Substitutions in a nanobody designed against a HicB-like antitoxin

The target is a bacterial protein containing a HicB-like antitoxin domain.

Target sequence: MHYAIVIEKAEGDYSAYAPNLPGCVTTGATIKEVEQNMKEAIALHLEGLREEGLPVPDSTTNCEYIEA

Starting nanobody, numbered sequentially along its chain: QVQLQESGGGLVMTGGSLRLSCAVSGRTSKITAYAWFRQAPGKEREFVSGMQARTSYSYSADSVKDRFTISRDKTKNTVYLQMNSLKPEDTAVYYCAAVDAKAYALIQREHWYDYWGQGTQVTVSS

Predicted starting complex, target first:
């Protein structure tokens, strides 16, 4: 299953969040590090939902870049 | 190495507003997230609202999402919780929490937060 993530440049590093997994956030010094950390964060988030018997959210977000 | 001190609690009527403040001191450069939690008498501590430290991302519990807003003033190193349209069910001790960057945080999960304030009481009367 794939979840979209949003990566933003922050003060001296990068931060990311997953729109379909509220509260799942990470940071990293590079975009590749943020991606790896987000994989781990998503895995932990899903594990927590399963342990509590809660439904796993659908991956419904679609992101596009639009020329302005 | 990070200290948090809440203020701004008190007694307010139903429908009223309060703004809580959380003064943050110490080594804040590695903090990745801030959050507010609350604990009503006889209940477990629950997540209220949280934010990434360095972006505009925030997330609030469904029960408060249209009424409460978390924010941060980097210049004052202070985290806020603006509480509007208060209800008696919002009566609780409110805690500010923070976590530094080992890599990630799950903003709504209490055990991910390493630093906690002592709490400020909010009482909403009918």
């Amino acid at each position: 299953m794939h979840y979209a993530i949003v990566i933003e440049k922050a003060e001296g590093d990068y931060s990311a969040y997953a729109p379909n997994l509220p509260g799942c956030v990470t940071t990293g010094a590079t975009i590749k590090e943020v991606e790896q950390n987000m994989k781990e964060a998503i895995a932990l988030h899903l594990e927590g939902l399963r342990e509590e018997g809660l439904p796993v959210p659908d991956s419904t977000t679609n992101c596009e870049y639009i020329e302005a | 190495q990070v200290q948090l001190q809440e203020s701004g609690g008190g007694l307010v009527m139903t429908g009223g507003s309060l703004r809580l403040s959380c003064a943050v001191s110490g080594r804040t450069s590695k903090i990745t997230a801030y959050a507010w939690f609350r604990q009503a008498p006889g209940k477990e501590r629950e997540f209220v609202s949280g934010m990434q430290a360095r972006t505009s991302y925030s997330y609030s519990a469904d029960s408060v999402k249209d009424r409460f807003t978390i924010s941060r003033d980097k210049t004052k190193n202070t985290v806020y919780l603006q509480m509007n349209s208060l209800k008696p069910e919002d009566t609780a001790v409110y805690y500010c929490a923070a976590v530094d960057a080992k890599a990630y945080a799950l903003i709504q999960r209490e055990h991910w937060y390493d630093y906690w304030g002592q709490g400020t009481q909010v009482t909403v009367s009918s």

All structures and binding outcomes here are computed predictions, not measurements.

1. Does Y59D+A105V+I107M bind more strongly or more weakly than the parent, the best design so far? Neither; it is predicted to be about on par. In CDR3, V105 and M107 keep their backbone hydrogen bonds to target V25 and G23, and the longer methionine also reaches V25. In CDR2, D59 still rests on target P22, but binder Q108 loses its hydrogen bond to that residue. The starting design remains the parent.

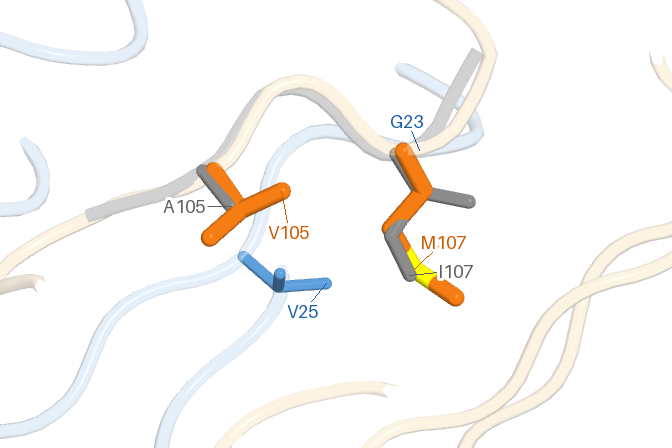
A105V+I107M beside target G23 and V25, with old side chains gray, new ones orange and target residues blue. Throughout, dashed lines are the polar contacts of just the one model drawn; only those that persist from model to model count as bonds in the text.

2. True or false: with Y57E+Y59K, the nanobody no longer binds as well as the parent? True, it is predicted to bind less well. The parent's Y57 lies against target Y17 and V25 and hydrogen-bonds to the G23 backbone, while its Y59 covers target P22. Charged replacements probably suit this largely nonpolar patch poorly, though the variant cannot be placed reliably on the target.

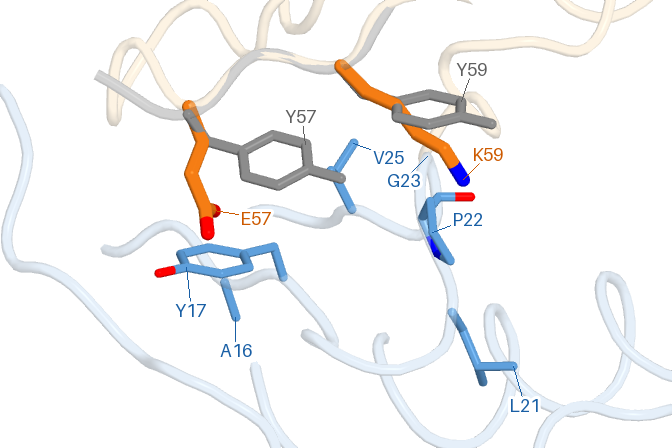
Y57E+Y59K laid onto the parent's pose, near target Y17, P22, G23 and V25.

3. How would you describe the impact of Y57S+Y104H+A105R on binding? Negative, by prediction. The trial removes two binder tyrosines, including Y104, which sits against target T26, A41 and L44. Lost aromatic surface is a plausible cause, but no dependable binding arrangement emerges to show it.

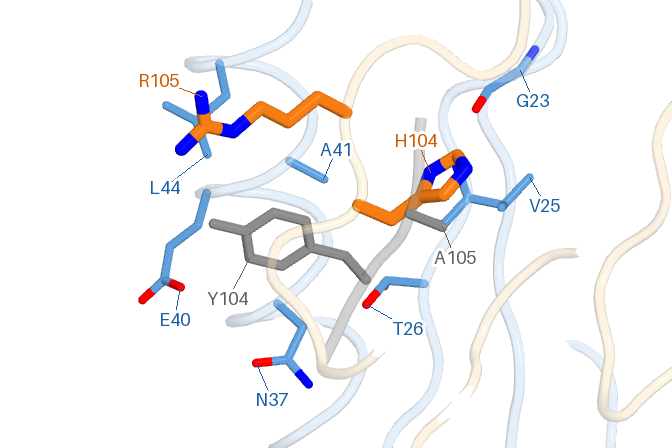
Y104H+A105R near target V25, T26, A41 and L44.

4. Is R54Q+Y57F worse at binding than the parent? Yes, it is computed to be worse. In CDR2, glutamine lacks the charge for R54's salt bridge to target D13, and phenylalanine lacks the hydroxyl that bonds to target G23. Either loss could matter, and the variant's placement is uncertain.

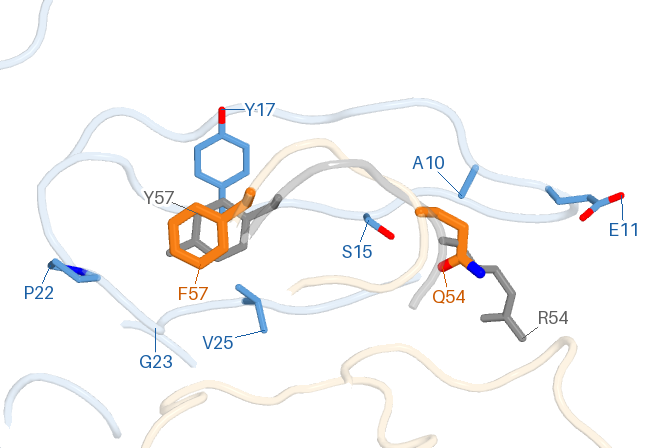
R54Q+Y57F near target A10, E11, Y17, G23 and V25.

5. Is Y59W+Y104R a stronger or weaker binder than the parent? Neither, as modelled. R104 only grazes target V25 and A41, and binder A105 loses its backbone bond to V25. Meanwhile W59 spans target P22 and G23, and binder L106 reaches target G48, which may compensate. The parent stays.

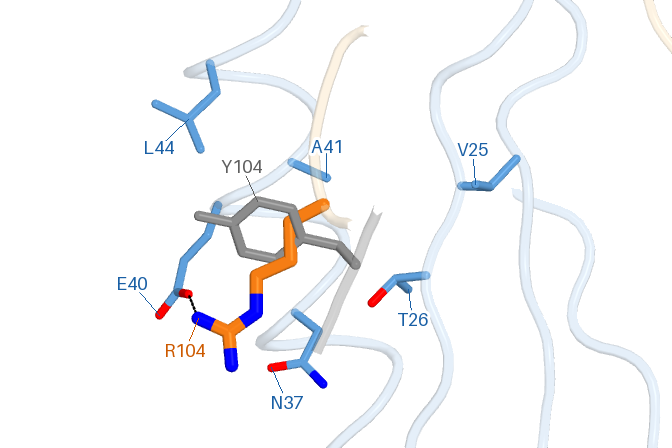
Y104R near target V25, T26, A41 and L44.

6. True or false: with A103P+I107M, binding falls short of the parent's? False; predicted binding is far better, and both substitutions carry forward. P103 keeps the backbone bond to target T27, while contact with target N37 passes to binder Y104. M107 again adds target V25, and binder Q108 again loses its bond to target P22. Proline may stiffen CDR3 in a shape that pairs with the target strand, but neither substitution is tested alone.

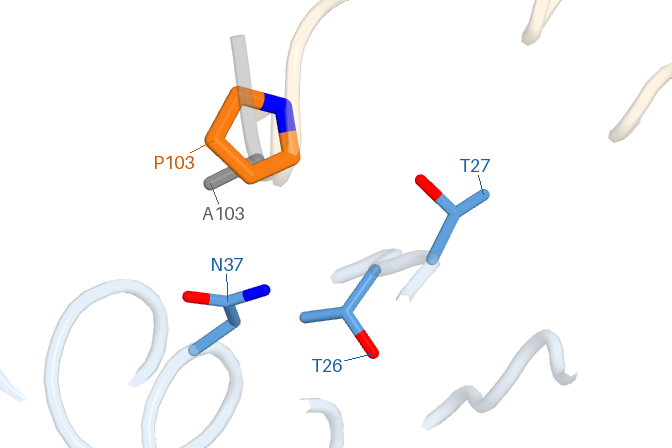
A103P beside target T26, T27 and N37.

7. What impact does Y59F+Y104Q have on binding? A strongly negative one is predicted. F59 preserves the contacts with target P22 and G23. Q104 still hydrogen-bonds to target E40, but of the tyrosine's packing against T26, N37, E40, A41 and L44, only A41 remains. Binder R109 also loses its salt bridge to target E52, and these losses may together explain the drop.

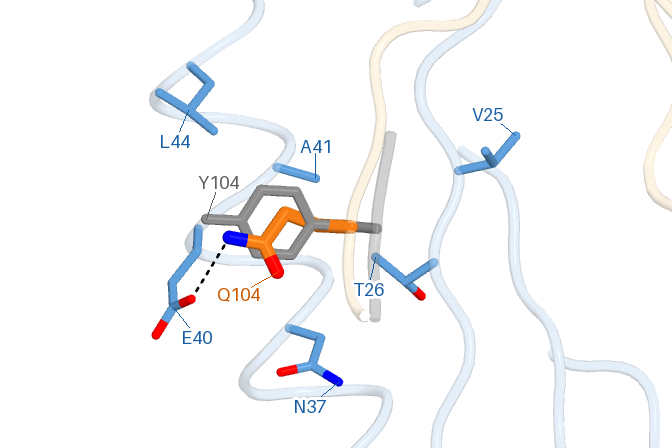
Y104Q among target T26, N37, E40, A41 and L44.

8. Is R54K+Y104I worse at binding than the parent? No, it is predicted to be better and becomes the parent. K54 retains target A10 and the D13 salt bridge and adds contact with E11. I104 fits against the target helix at N37, E40 and A41, giving up T26, L44 and the E40 hydrogen bond. Binder T32 and K102 also let go of target T27, so the contacts do not readily explain the gain.

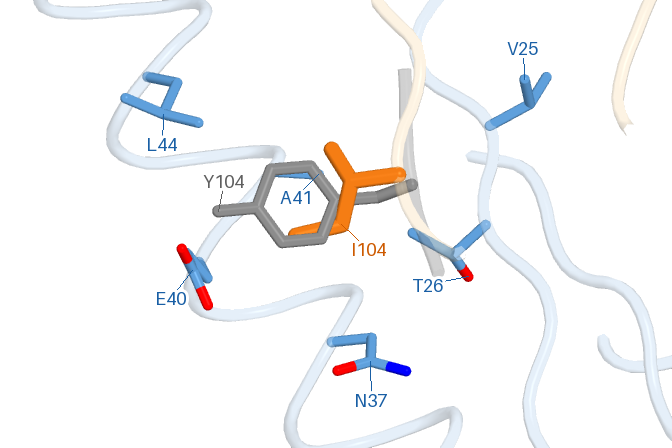
Y104I among target T26, N37, E40, A41 and L44.

9. Is K54R+S56G a stronger or weaker binder than the parent? Weaker, by prediction. The restored arginine keeps target E11 and the D13 salt bridge but leaves A10, and G56 loses serine's faint contact with target E8. These changes are small, so added CDR2 flexibility from glycine may contribute.

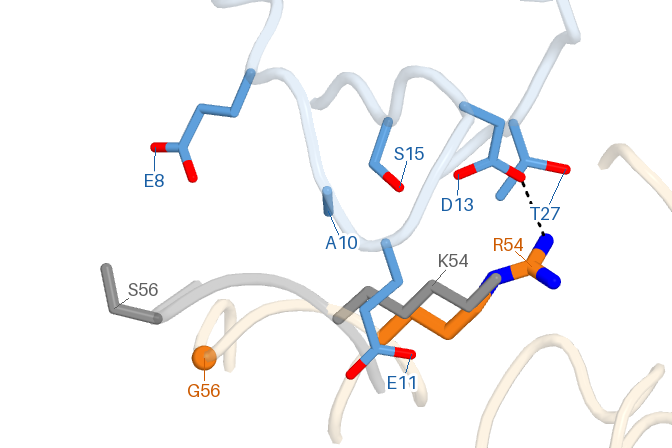
K54R+S56G near target E8, A10, E11 and D13.

10. True or false: with K54T+L106I, the nanobody binds less well than the parent? False; it is expected to bind about as well, and the parent stays. T54 trades lysine's contacts, including the salt bridge to target D13, for a hydrogen bond to target S15. I106 holds target C24 and H45 but not L44, while binder Q108 regains its bond to target P22. The exchanges appear to balance.

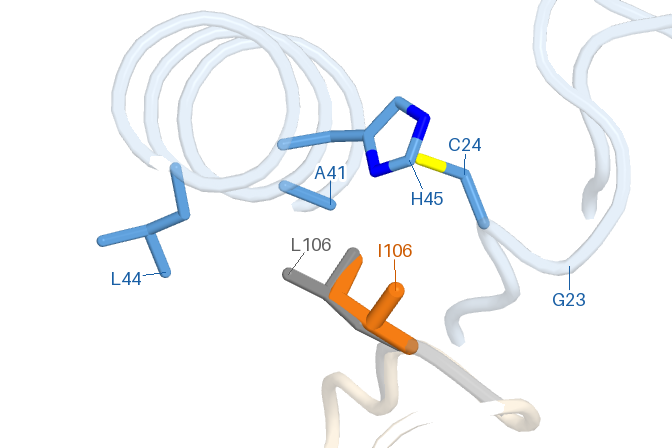
L106I beside target C24, L44 and H45.

11. How would you describe the impact of Q108D+R109F+W112F on binding? Strongly negative, as computed. This stretch of CDR3 loses its hold on the target helix: Q108's hydrogen bond to H45, R109's salt bridge to E52 and W112's packing against L44. Of the replacements, only F109 even brushes the target, at H45 and G48. Binder Q52 and T55 also lose contacts with target A16 and E8, suggesting a wider disturbance.

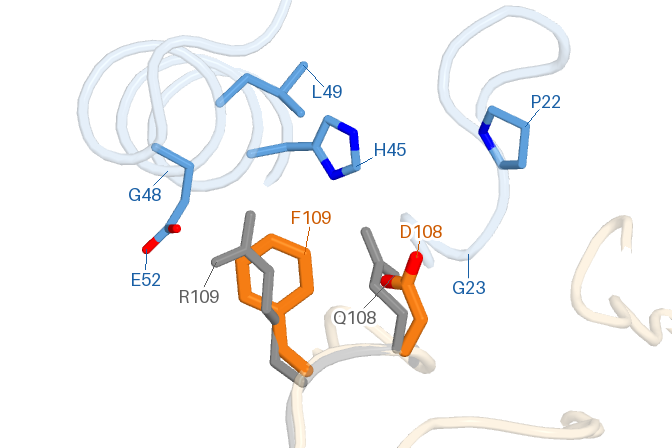
Q108D+R109F near target P22, H45, G48 and E52.

12. Is T55S+A105V worse at binding than the parent? No, it is modelled as better, and both substitutions are kept. V105 preserves the backbone bond to target V25, and neighbouring I104 gains target T26. S55 only skims target E8 and S15, while binder Q52 loses its bond to target A16 and K54 its salt bridge to target D13. Valine's preference for strands may help, although the same substitution brings no net gain in trial 1's combination.

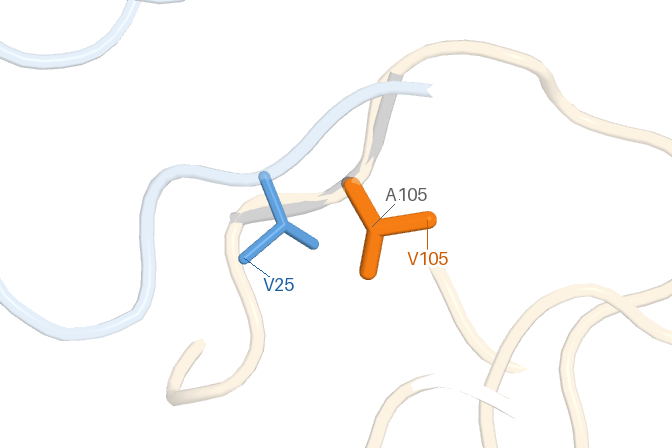
A105V beside target V25.

13. Is S55E+L106M a stronger or weaker binder than the parent? Far weaker, by prediction. E55 puts a negative charge near target E8, which it touches lightly, so repulsion is plausible. M106 keeps target C24 and H45 but shifts from L44 to A41, and could also be responsible.

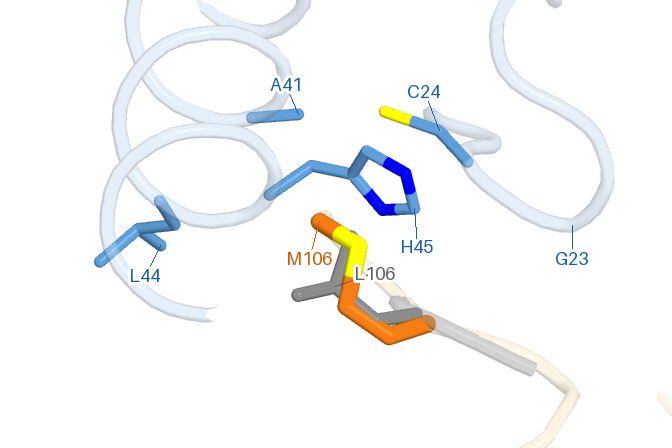
L106M among target C24, A41, L44 and H45.

14. True or false: with Y57L+Y59L, binding no longer matches the parent's? True, predicted binding is far worse. L57 still meets target Y17 and V25 but cannot hydrogen-bond to G23, and L59 keeps target P22 while losing G23. Nonpolar character alone seems insufficient to replace this tyrosine pair.

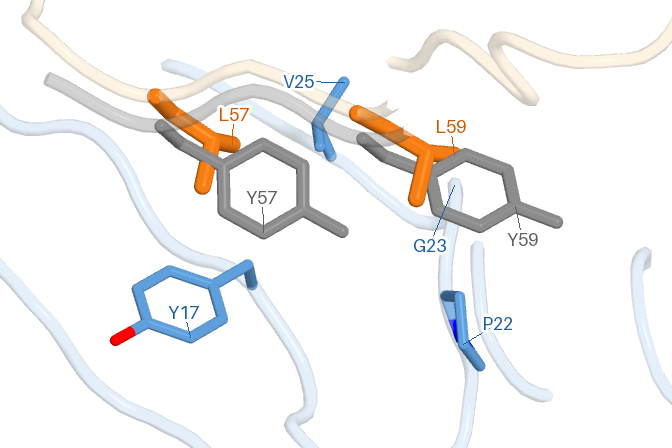
Y57L+Y59L beside target Y17, P22, G23 and V25.

15. What impact does Q52L+P103Y have on binding? A strongly negative one is expected. L52 stays on target V25 but loses the hydrogen bond to the T26 backbone. Y103 gives up the backbone bond to target T27 and lies across T26, E40, A41 and L44, while binder I104 loses target T26, N37 and E40. The tyrosine may crowd its neighbour out, and new polar contacts from binder K54, S55, K102 and Y103 do not rescue the variant.

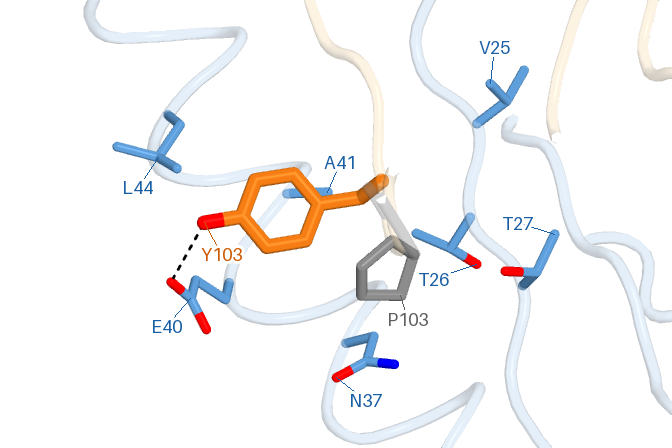
P103Y among target T26, T27, E40, A41 and L44.

16. Is S55G+L106V worse at binding than the parent? No, they are predicted to be comparable, and the parent stays. G55, like serine, makes only glancing contact around target E8 and S15. The shorter V106 keeps target H45 but loses C24 and L44, and binder I104 loses target T26. The contacts do not explain why this costs so little.

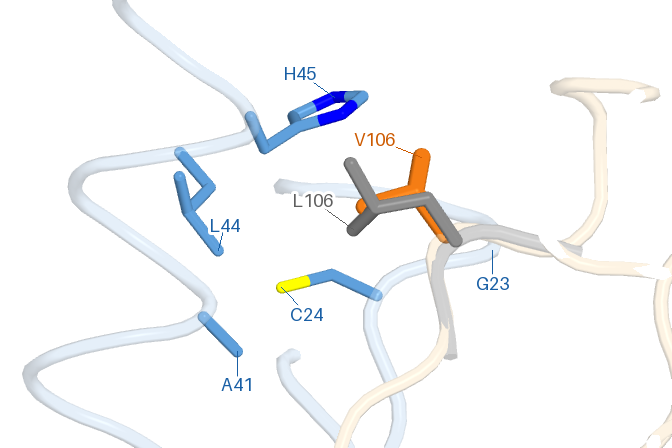
L106V near target C24, L44 and H45.

17. Is S29D+Q52M+Q108L a stronger or weaker binder than the parent? Stronger, by prediction, and all three carry forward. L108 settles on target P22, which glutamine only grazed. M52 keeps target V25 without the T26 hydrogen bond, and CDR1 position 29 has no lasting contact before or after. Binder S55 and Y57 gain target S15 and G23, while I104, L106 and M107 lose target N37, C24 and V25, respectively. Nonpolar side chains may suit target P22 and V25 better, but the credit cannot be divided.

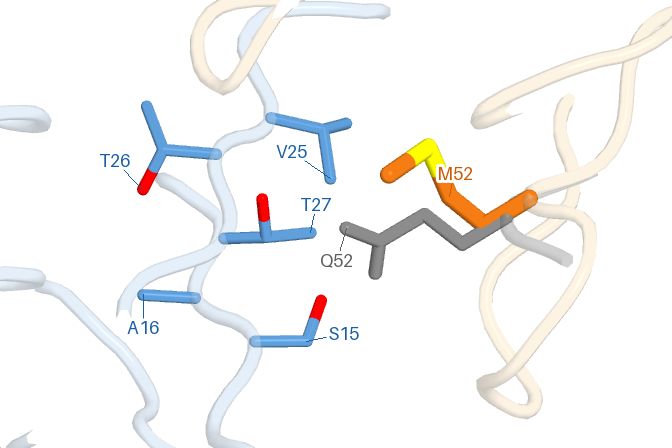
Q52M near target A16, V25 and T26.

The best design overall carries S29D+Q52M+R54K+T55S+A103P+Y104I+A105V+I107M+Q108L. It is predicted to bind far better than the start, with a confidently modelled interface.

Final sequence: QVQLQESGGGLVMTGGSLRLSCAVSGRTDKITAYAWFRQAPGKEREFVSGMMAKSSYSYSADSVKDRFTISRDKTKNTVYLQMNSLKPEDTAVYYCAAVDAKPIVLMLREHWYDYWGQGTQVTVSS

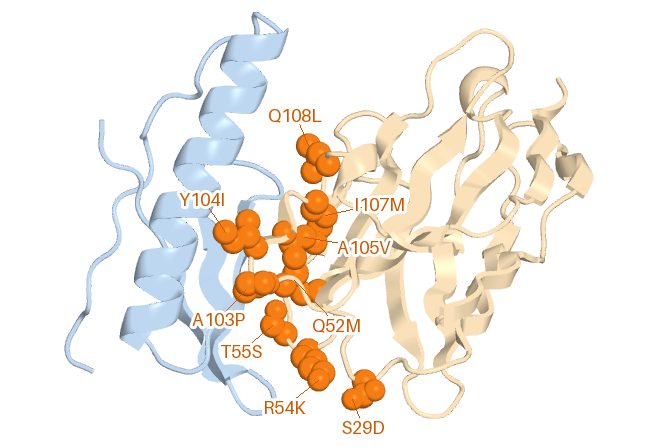
The whole final complex, with the target pale blue, the binder pale orange and side chains that differ from the start as orange spheres.

The predictions favor a CDR3 whose backbone at 103, 105 and 107 pairs with target T27, V25 and G23, with proline, valine and methionine the best combination found. Nonpolar side chains fill in alongside: I104 against target T26, E40 and A41, L106 against target L44 and H45, and L108 against target P22. Isoleucine and valine also appear tolerable at 106.

In CDR2, they favor tyrosine at 57, which offers a ring to target Y17 and V25 and a hydroxyl to G23. Every trial replacing it fares worse, whereas 59 accepts some change. Methionine at 52, lysine at 54 and serines at 55 and 56 complete the best design's CDR2 contacts, and framework K74 forms a salt bridge with target E11.

The predictions disfavor combinations that put glutamate at binder 55, tyrosine at 103 or glutamine at 104, or that strip the helix contacts from 108, 109 and 112 together. Because substitutions always come in groups here, each single-position preference remains an inference.